The target was a DUF1493 domain-containing protein from Herbaspirillum.

Target sequence: MNNLTWDTFEAWVRQRHGTSDKMRLARTTTLTGDMHLTGDEAVDFIDRYFAAFSIDPGDYRFDRYFLGEGFNLIEVIHMVLSKKKRAKYERTPLTLGMLYQAALDGKWNCARLEALGTDPE

Starting nanobody sequence, numbered sequentially along the chain: QVQLQESGGGLVQAGGSLRLSCAASGSDFSKYRYGWYRQAPGKEREFVAAIPPVGLTLYRDSVKGRFTISRDNAKNTVYLQMNSLKPEDTAVYYCAATRVEAGRSTTYWGQGTQVTVSS

Backbone model:
């Protein structure tokens, strides 16, 4: 029986996401920027993740980490032209380290998980 | 609905072993995360070990190497094998079952079984 470790968690991620075998996955790897998970692929990946590890969603919100539907060309133009509009579309980075820790915790807590990226080990 | 019944607790000397069992009744046994939690008098309930649907086990650091969680899908039963027991392992041990589907979580708890480790 295999334990949940970073290595076994990484293996599960690779099995679910067709990431190149040459790409190294680390706790700092972001789902959007590094793994290019967006839209329906992100929804599906996250739903399967929560179910596979039976993680209480807690205060998880999809739109905290991912841009949702309804994003349109006019808002893109306003985002390019305005720093205030760009801030509206910024999202908190979601990392594999956060996913790994939530699987250990059994419950998603945004404040706890987001602090992992700012704390020295 | 899932109902959980723990058994196997008792009094044991330090260095000894116990095996806790958690019999689950209800449907979809394999879709739940089963966990063991413990609570000593005057302390908060703390995580001990879990086995999620994916089957990758996890343990509290202080019990790694001494405790082993497992499940038997044919018997709808989850086990916690506790070896090299220490007085600080003394607590009431609870079984919990958690299922997450479509963004909803449901958790069921057993009534607990006492484990007492004497020096």
């Amino acid at each position: 029986m295999n334990n949940l470790t970073w290595d076994t968690f990484e293996a599960w991620v690779r099995q679910r996401h067709g990431t190149s075998d040459k790409m190294r996955l680390a706790r700092t790897t972001t789902l959007t920027g590094d793994m290019h998970l967006t839209g329906d692929e992100a929804v599906d990946f996250i739903d399967r993740y929560f179910a596979a590890f039976s993680i209480d969603p807690g205060d998880y919100r999809f739109d905290r980490y991912f841009l949702g539907e309804g994003f349109n060309l006019i808002e893109v133009i306003h985002m390019v032209l305005s720093k205030k509009k760009r801030a509206k579309y910024e999202r908190t980075p979601l990392t594999l380290g956060m996913l790994y820790q939530a699987a250990l915790d059994g419950k998603w807590n945004c404040a706890r998980l987001e602090a992992l990226g700012t704390d020295p080990e | 609905q899932v109902q959980l019944q723990e058994s196997g607790g008792g009094l044991v000397q330090a260095g000894g072993s116990l095996r806790l069992s958690c019999a689950a009744s209800g449907s979809d046994f394999s879709k739940y995360r089963y966990g063991w939690y413990r609570q000593a008098p005057g302390k908060e309930r703390e995580f001990v070990a879990a086995i999620p649907p994916v089957g990758l086990t996890l343990y509290r650091d202080s019990v790694k190497g001494r405790f082993t969680i497992s499940r038997d899908n044919a018997k709808n039963t989850v086990y916690l094998q506790m070896n090299s027991l220490k007085p600080e392992d003394t607590a009431v041990y609870y079984c919990a079952a958690t299922r997450v589907e479509a963004g909803r979580s449901t958790t069921y708890w057993g009534q607990g079984t006492q484990v007492t480790v004497s020096s």

Every structure and binding outcome described here was computed rather than measured.

## Variant 1: L56F+V100T

The predicted effect of L56F+V100T was an increase in binding. In CDR2, Phe56 kept the leucine's contacts with target Asn2, Leu4 and Thr8 and also reached target Phe53. In CDR3, Thr100 preserved the valine's packing against target Phe50, Ser54 and Pro57, while its hydroxyl added a hydrogen bond to the backbone of target Ile55. Either substitution could have supplied the gain. This variant became the parent, the best design so far and the basis for further substitutions.

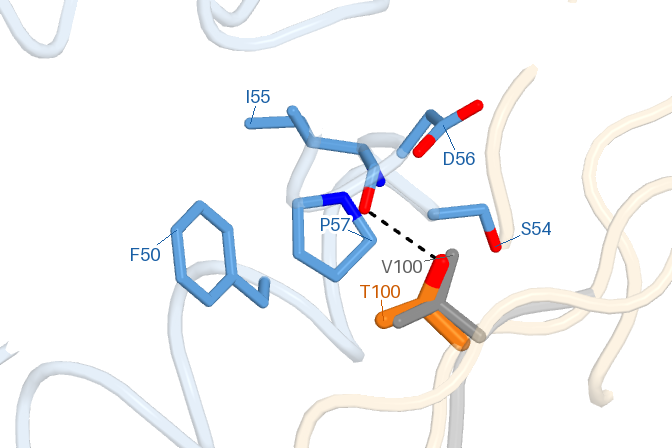
V100T is shown with the old side chain in gray, the new one in orange, and target residues including Phe50, Ile55 and Pro57 in blue. These views use one predicted model apiece and draw its polar contacts as dashes; the text counts only contacts that most of the models share.

## Variant 2: V54Y

Carrying V54Y, the nanobody was predicted to be a far weaker binder than the parent. Val54 in CDR2 had rested against target Trp12, Ala52 and Phe53, sharing a backbone hydrogen bond with Ala52. The variant could not be placed reliably on the target, perhaps because tyrosine was too bulky for this site, and it was discarded.

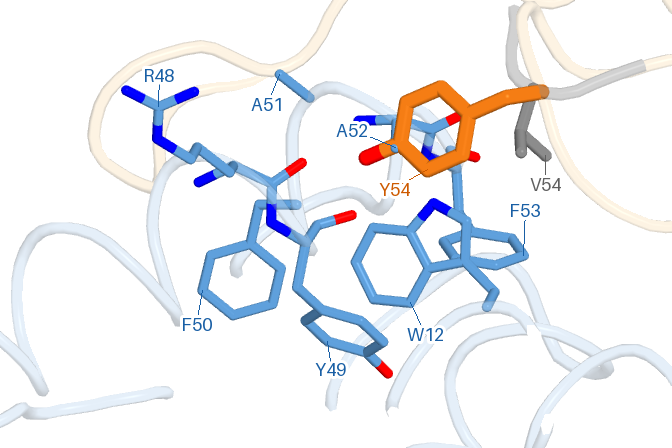
V54Y is overlaid on the parent's pose, beside target Trp12, Ala52 and Phe53.

## Variant 3: G103F

Introducing G103F raised predicted binding. Gly103 in CDR3 had only grazed target Pro57, whereas the new ring lay against target Ile46, Asp47, Phe50 and Tyr60. The phenylalanine probably helped by covering a largely hydrophobic patch that glycine, having no side chain, could not reach. This variant became the parent.

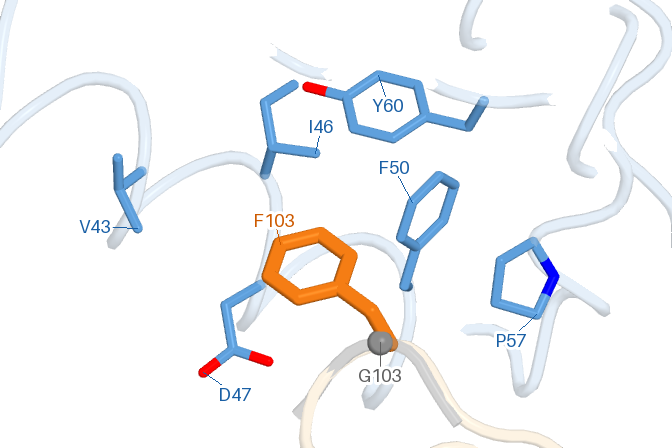
G103F is shown with target Ile46, Asp47, Phe50 and Tyr60.

## Variant 4: F56H+S105K

In the F56H+S105K variant, the binder's modelled hold on the target was much weaker. In the parent, Phe56 touched target Leu4, Thr8, Trp12 and Phe53, and Ser105 in CDR3 touched target Asp56. No dependable structure of the new complex emerged. The more polar histidine may have suited its nonpolar surroundings poorly, but the lysine could also have contributed. The parent was kept.

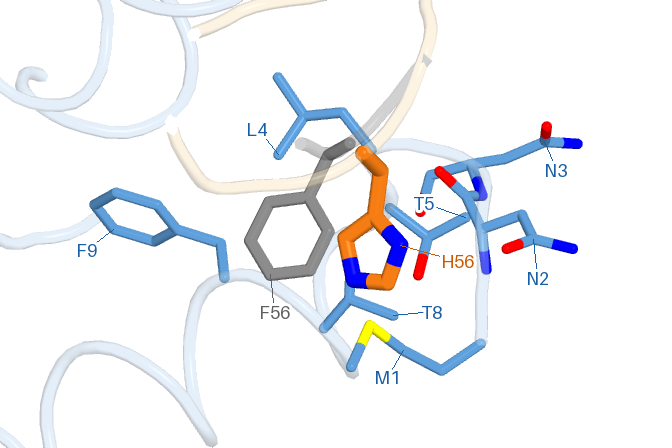
F56H is overlaid on the parent's pose, near target Asn2, Leu4 and Thr8.

## Variant 5: P53Y+R99M

Following P53Y+R99M, the target was expected to be bound far less well than by the parent. Pro53 in CDR2 had lain against target Ala52 and Phe53, while Arg99 in CDR3 only brushed target Ser54. The variant's binding position was uncertain. Losing the rigid proline may have loosened the loop, although a role for the arginine could not be excluded. Neither substitution was retained.

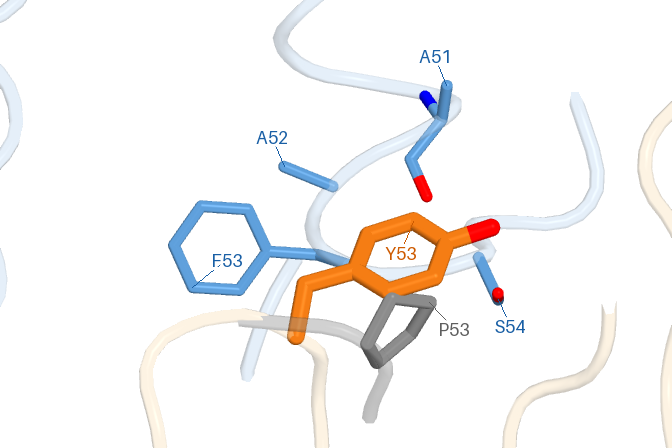
P53Y is overlaid on the parent's pose, beside target Ala52, Phe53 and Ser54.

## Variant 6: P52D+R104S

Relative to the parent, P52D+R104S greatly weakened the computed association. Pro52 in CDR2 had pressed against target Phe53, and Arg104 in CDR3 had scarcely reached target Pro57. The new contacts could not be established, but a carboxylate beside an aromatic ring would plausibly lose water without gaining a polar partner. The pair was dropped with its separate effects unresolved.

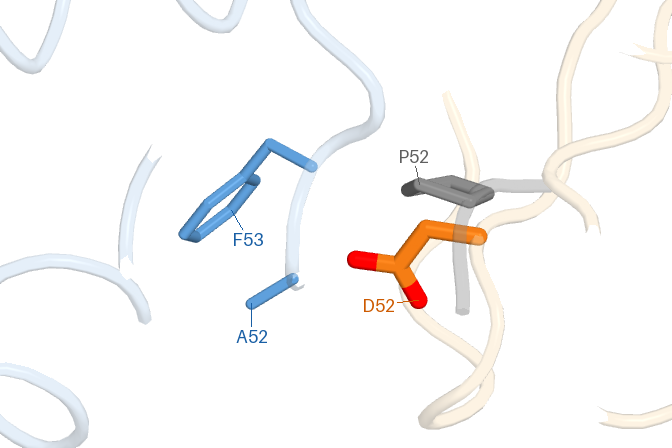
P52D is overlaid on the parent's pose, next to target Ala52 and Phe53.

## Variant 7: P52T+V54I+A102R

For P52T+V54I+A102R, the predicted change in binding was a large decrease. Binder residues 52 and 54 left their site around target Phe53: Thr52 hydrogen-bonded to target Asp47, and Ile54 met target Asp47, Phe50 and Ala51. Binder residue 102 moved from the edge of target Asp47 to graze target Arg16 and Gly18. The unchanged Pro53, Phe56 and Thr100 of the nanobody also lost contacts, suggesting that the whole binder had shifted. The parent was kept.

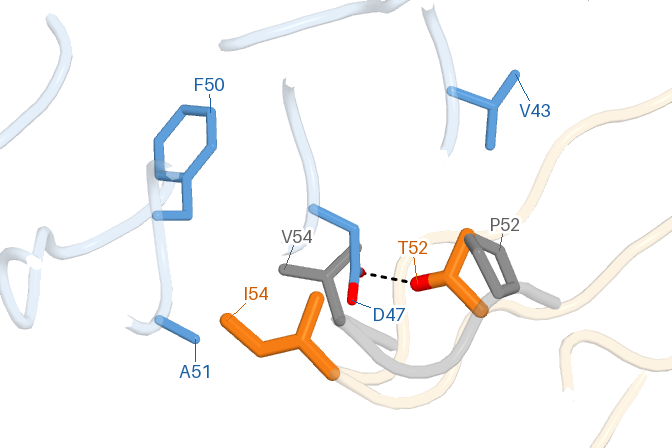
V54I and P52T are shown near target Asp47, Phe50 and Ala51, with the parent overlaid on the new pose.

## Variant 8: R99T+S105G

With R99T+S105G, the nanobody was predicted to bind far more weakly than the parent. Arg99 had made only glancing contact with target Ser54, and Ser105 had rested on target Asp56, yet the variant found no credible placement. These modest contacts did not explain so large a loss, which may have reflected a change in CDR3 shape. Both substitutions were discarded.

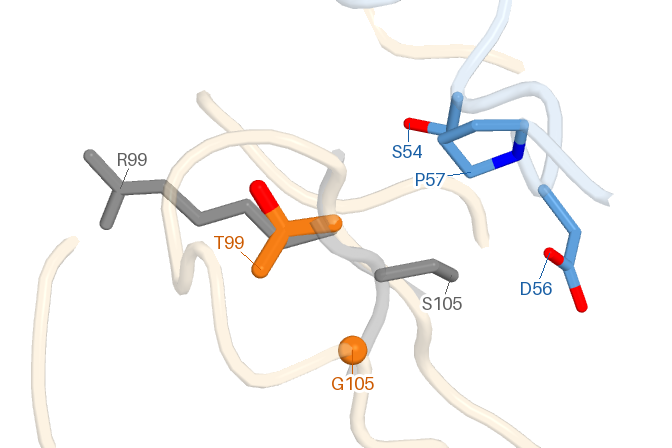
S105G and R99T are overlaid on the parent's pose, near target Ser54, Asp56 and Pro57.

## Variant 9: P53Y+F56T+T100M

Introducing P53Y+F56T+T100M sharply lowered predicted binding, and left the complex poorly defined. Binder Pro53 and Phe56 had both touched target Phe53, and methionine lacked the hydroxyl through which Thr100 had bonded to target Ile55. Any of these changes could have been costly, and none was carried forward.

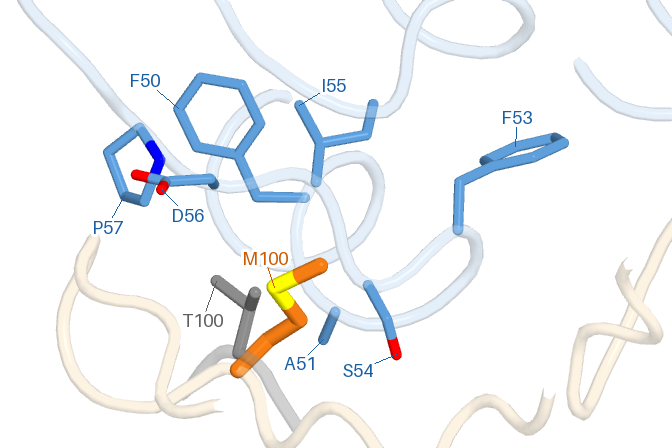
T100M is overlaid on the parent's pose, among target Phe50, Ser54, Ile55 and Pro57.

## Variant 10: V54I+F56S

In the V54I+F56S variant, the computed grip on the target was much weaker. Binder Val54 and Phe56 had both contacted target Trp12 and Phe53, and no trustworthy arrangement replaced this packing. Serine removed a large nonpolar surface, while isoleucine may have crowded the valine's site. The parent remained in place.

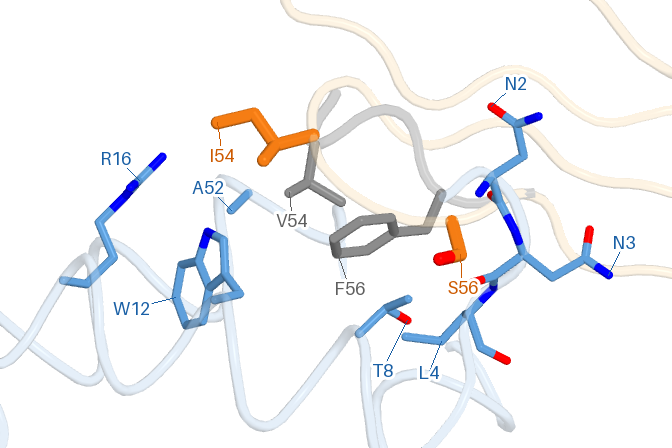
F56S and V54I are overlaid on the parent's pose, beside target Leu4, Thr8, Trp12 and Ala52.

## Variant 11: L58R+T100Y+A102L

After L58R+T100Y+A102L, the target was predicted to be held far less well than by the parent. Leu58 in CDR2 had sat against target Leu4 and Leu104, Thr100 had bonded to target Ile55, and Ala102 had just reached target Asp47. The new geometry was uncertain, but a charge among leucines and a bulky ring in place of threonine were both plausible liabilities. The variant was set aside.

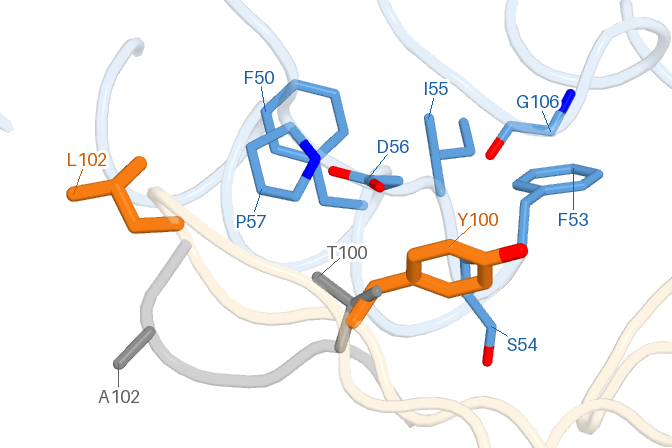
T100Y and A102L are overlaid on the parent's pose, near target Phe50, Ile55 and Pro57.

## Variant 12: T57S+L58I+A102R

Compared with the parent, T57S+L58I+A102R strengthened the predicted association. Ser57 in CDR2 kept the backbone pairing with target Asn2 and Leu4 but lost the threonine's hydrogen bond to target Asn3. Ile58 preserved the hydrophobic contact with target Leu4 and Leu104. Arg102 hydrogen-bonded to target Asp47 through its own backbone, so the gain could not simply be assigned to a salt bridge.

Elsewhere, Arg33 in CDR1 gained hydrogen bonds to the backbone of target Phe53 and Ala103, while binder Phe56 lost touch with target Trp12 and Phe53. No single substitution could be credited, and all three passed into the new parent.

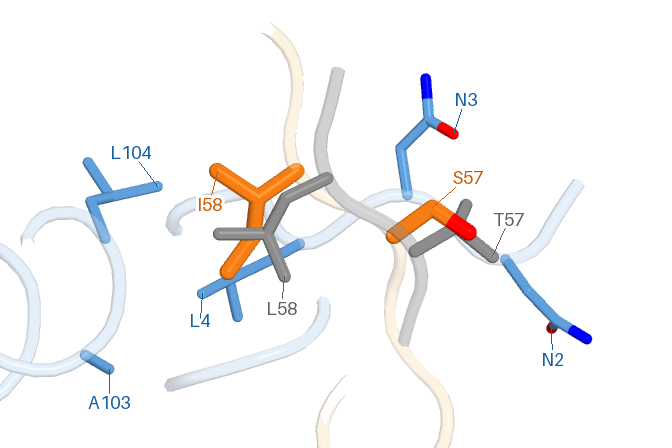
T57S and L58I are shown with target Asn2, Asn3, Leu4 and Leu104.

## Variant 13: T98Q+S105H

For T98Q+S105H, the predicted change in binding was negligible. Gln98 in CDR3 kept the threonine's hydrogen bond to target Ser54, which used the binder's backbone. His105 touched target Pro57 as well as the serine's partner, Asp56. However, binder Arg33 lost its bonds to target Phe53 and Ala103, and binder Pro53 parted from target Ser54. Gains and losses may have cancelled, and the parent was kept.

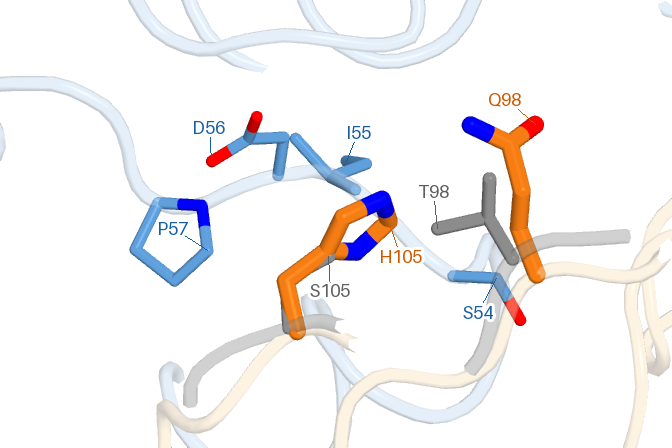
S105H and T98Q are shown with target Ser54, Asp56 and Pro57.

## Variant 14: P53Q+V54M

Bearing P53Q+V54M, the nanobody was expected to be a much weaker binder than the parent. Its Pro53 and Val54 had together covered target Trp12, Ala52, Phe53 and Ser54. With longer, more flexible residues there, no convincing complex formed, possibly because this stretch of CDR2 needed to stay compact. The pair was rejected.

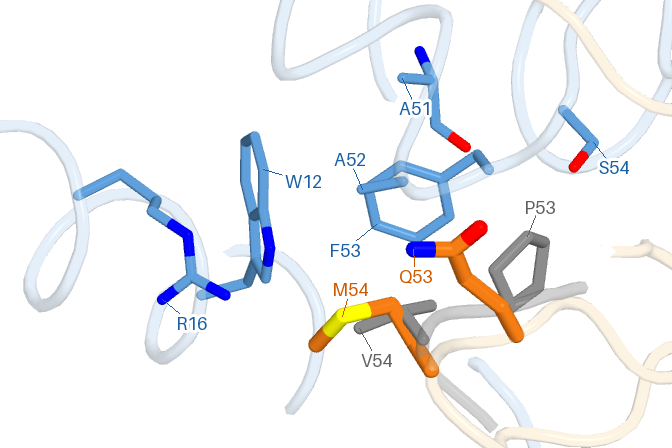
V54M and P53Q are shown with target Trp12, Ala52, Phe53 and Ser54.

## Variant 15: F56T

Introducing F56T greatly lowered computed binding. In this parent Phe56 touched only target Leu4 and Thr8, yet without the ring the binder could not be positioned with confidence. This isolated one substitution from variant 9 and showed that it sufficed for a large predicted loss. Since leucine had been tolerated, the position probably required a sizeable hydrophobic side chain. Phe56 was retained.

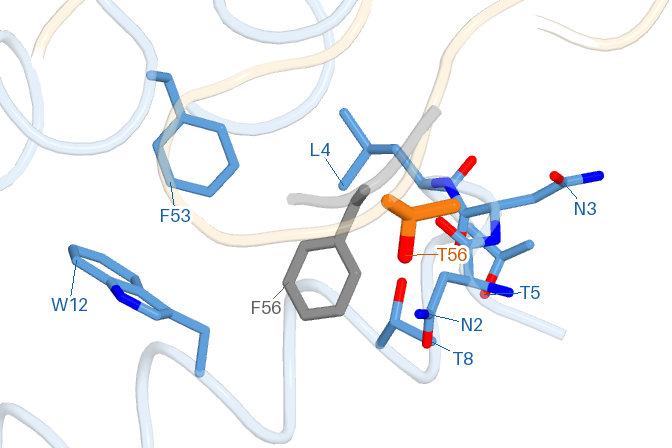
F56T is overlaid on the parent's pose, near target Leu4, Thr8, Trp12 and Phe53.

## Variant 16: T98V+R99K+F103Y

In the T98V+R99K+F103Y variant, the modelled hold on the target was weaker. Binder Val98 and Lys99 met target Ser54 much as their predecessors had. Tyr103, however, left the patch formed by target Ile46, Asp47, Phe50 and Tyr60 and merely skimmed target Pro57. Binder Thr100 lost target Phe50, and Arg102 its bond to target Asp47, although Ser105 gained one to target Asp56. The tyrosine hydroxyl may have been hard to bury, but it was not tested alone. The parent was kept.

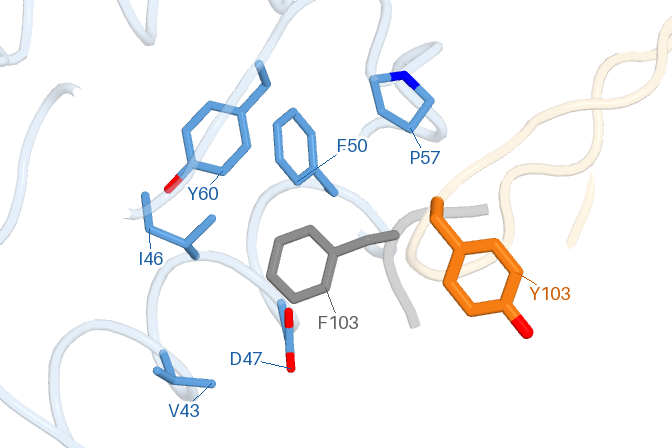
F103Y is shown with target Ile46, Phe50, Pro57 and Tyr60.

## Variant 17: V54F

Following V54F, the target was predicted to be bound far more poorly than by the parent. Binder Phe54 still touched target Trp12 but lost the valine's packing with target Ala52 and Phe53, along with the backbone hydrogen bond to Ala52. Together with V54Y, this pointed to the bulk of the ring as the likely problem. Valine was retained.

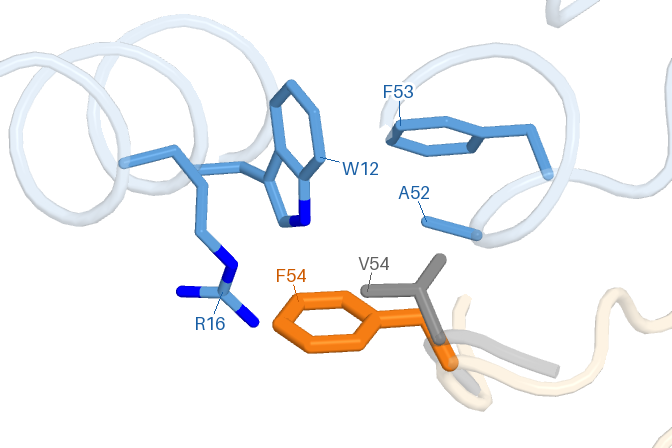
V54F is shown with target Trp12, Arg16, Ala52 and Phe53.

## The resulting design

Variant 12 was the best design overall. It carried L56F+T57S+L58I+V100T+A102R+G103F and was predicted to bind far better than the starting nanobody, with a confidently modelled interface.

Final sequence: QVQLQESGGGLVQAGGSLRLSCAASGSDFSKYRYGWYRQAPGKEREFVAAIPPVGFSIYRDSVKGRFTISRDNAKNTVYLQMNSLKPEDTAVYYCAATRTERFRSTTYWGQGTQVTVSS

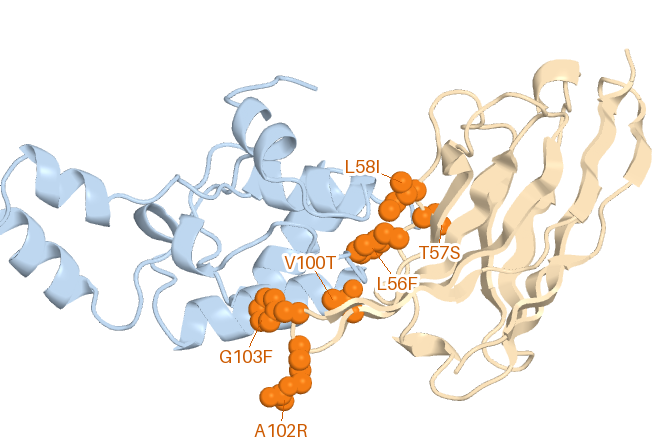
The final complex is shown with the target in pale blue, the binder in pale orange, and side chains that differ from the start as orange spheres.

In CDR2, the predictions favored compact Pro52, Pro53 and Val54 around target Phe53, a large hydrophobic residue at binder position 56 against target Leu4 and Thr8, and an aliphatic one at 58 against target Leu4 and Leu104. Serine or threonine at binder position 57 supported backbone pairing with the target's N-terminus, while Arg33 in CDR1 bonded to the target's backbone elsewhere.

In CDR3, they favored a small hydroxyl-bearing residue at 100 to reach the backbone of target Ile55, and phenylalanine at 103 to cover the patch around target Phe50, the only gain traced to a single substitution. Binder positions 98 and 102 bonded through their backbones, leaving their side-chain preferences less clear.

The predictions argued most directly against aromatic bulk at binder position 54 and a small polar residue at 56. Replacing the CDR2 prolines or Arg99, placing a charge at 58, enlarging residue 100 and adding a hydroxyl at 103 also accompanied weaker predicted binding, but each was seen only in combination with other substitutions.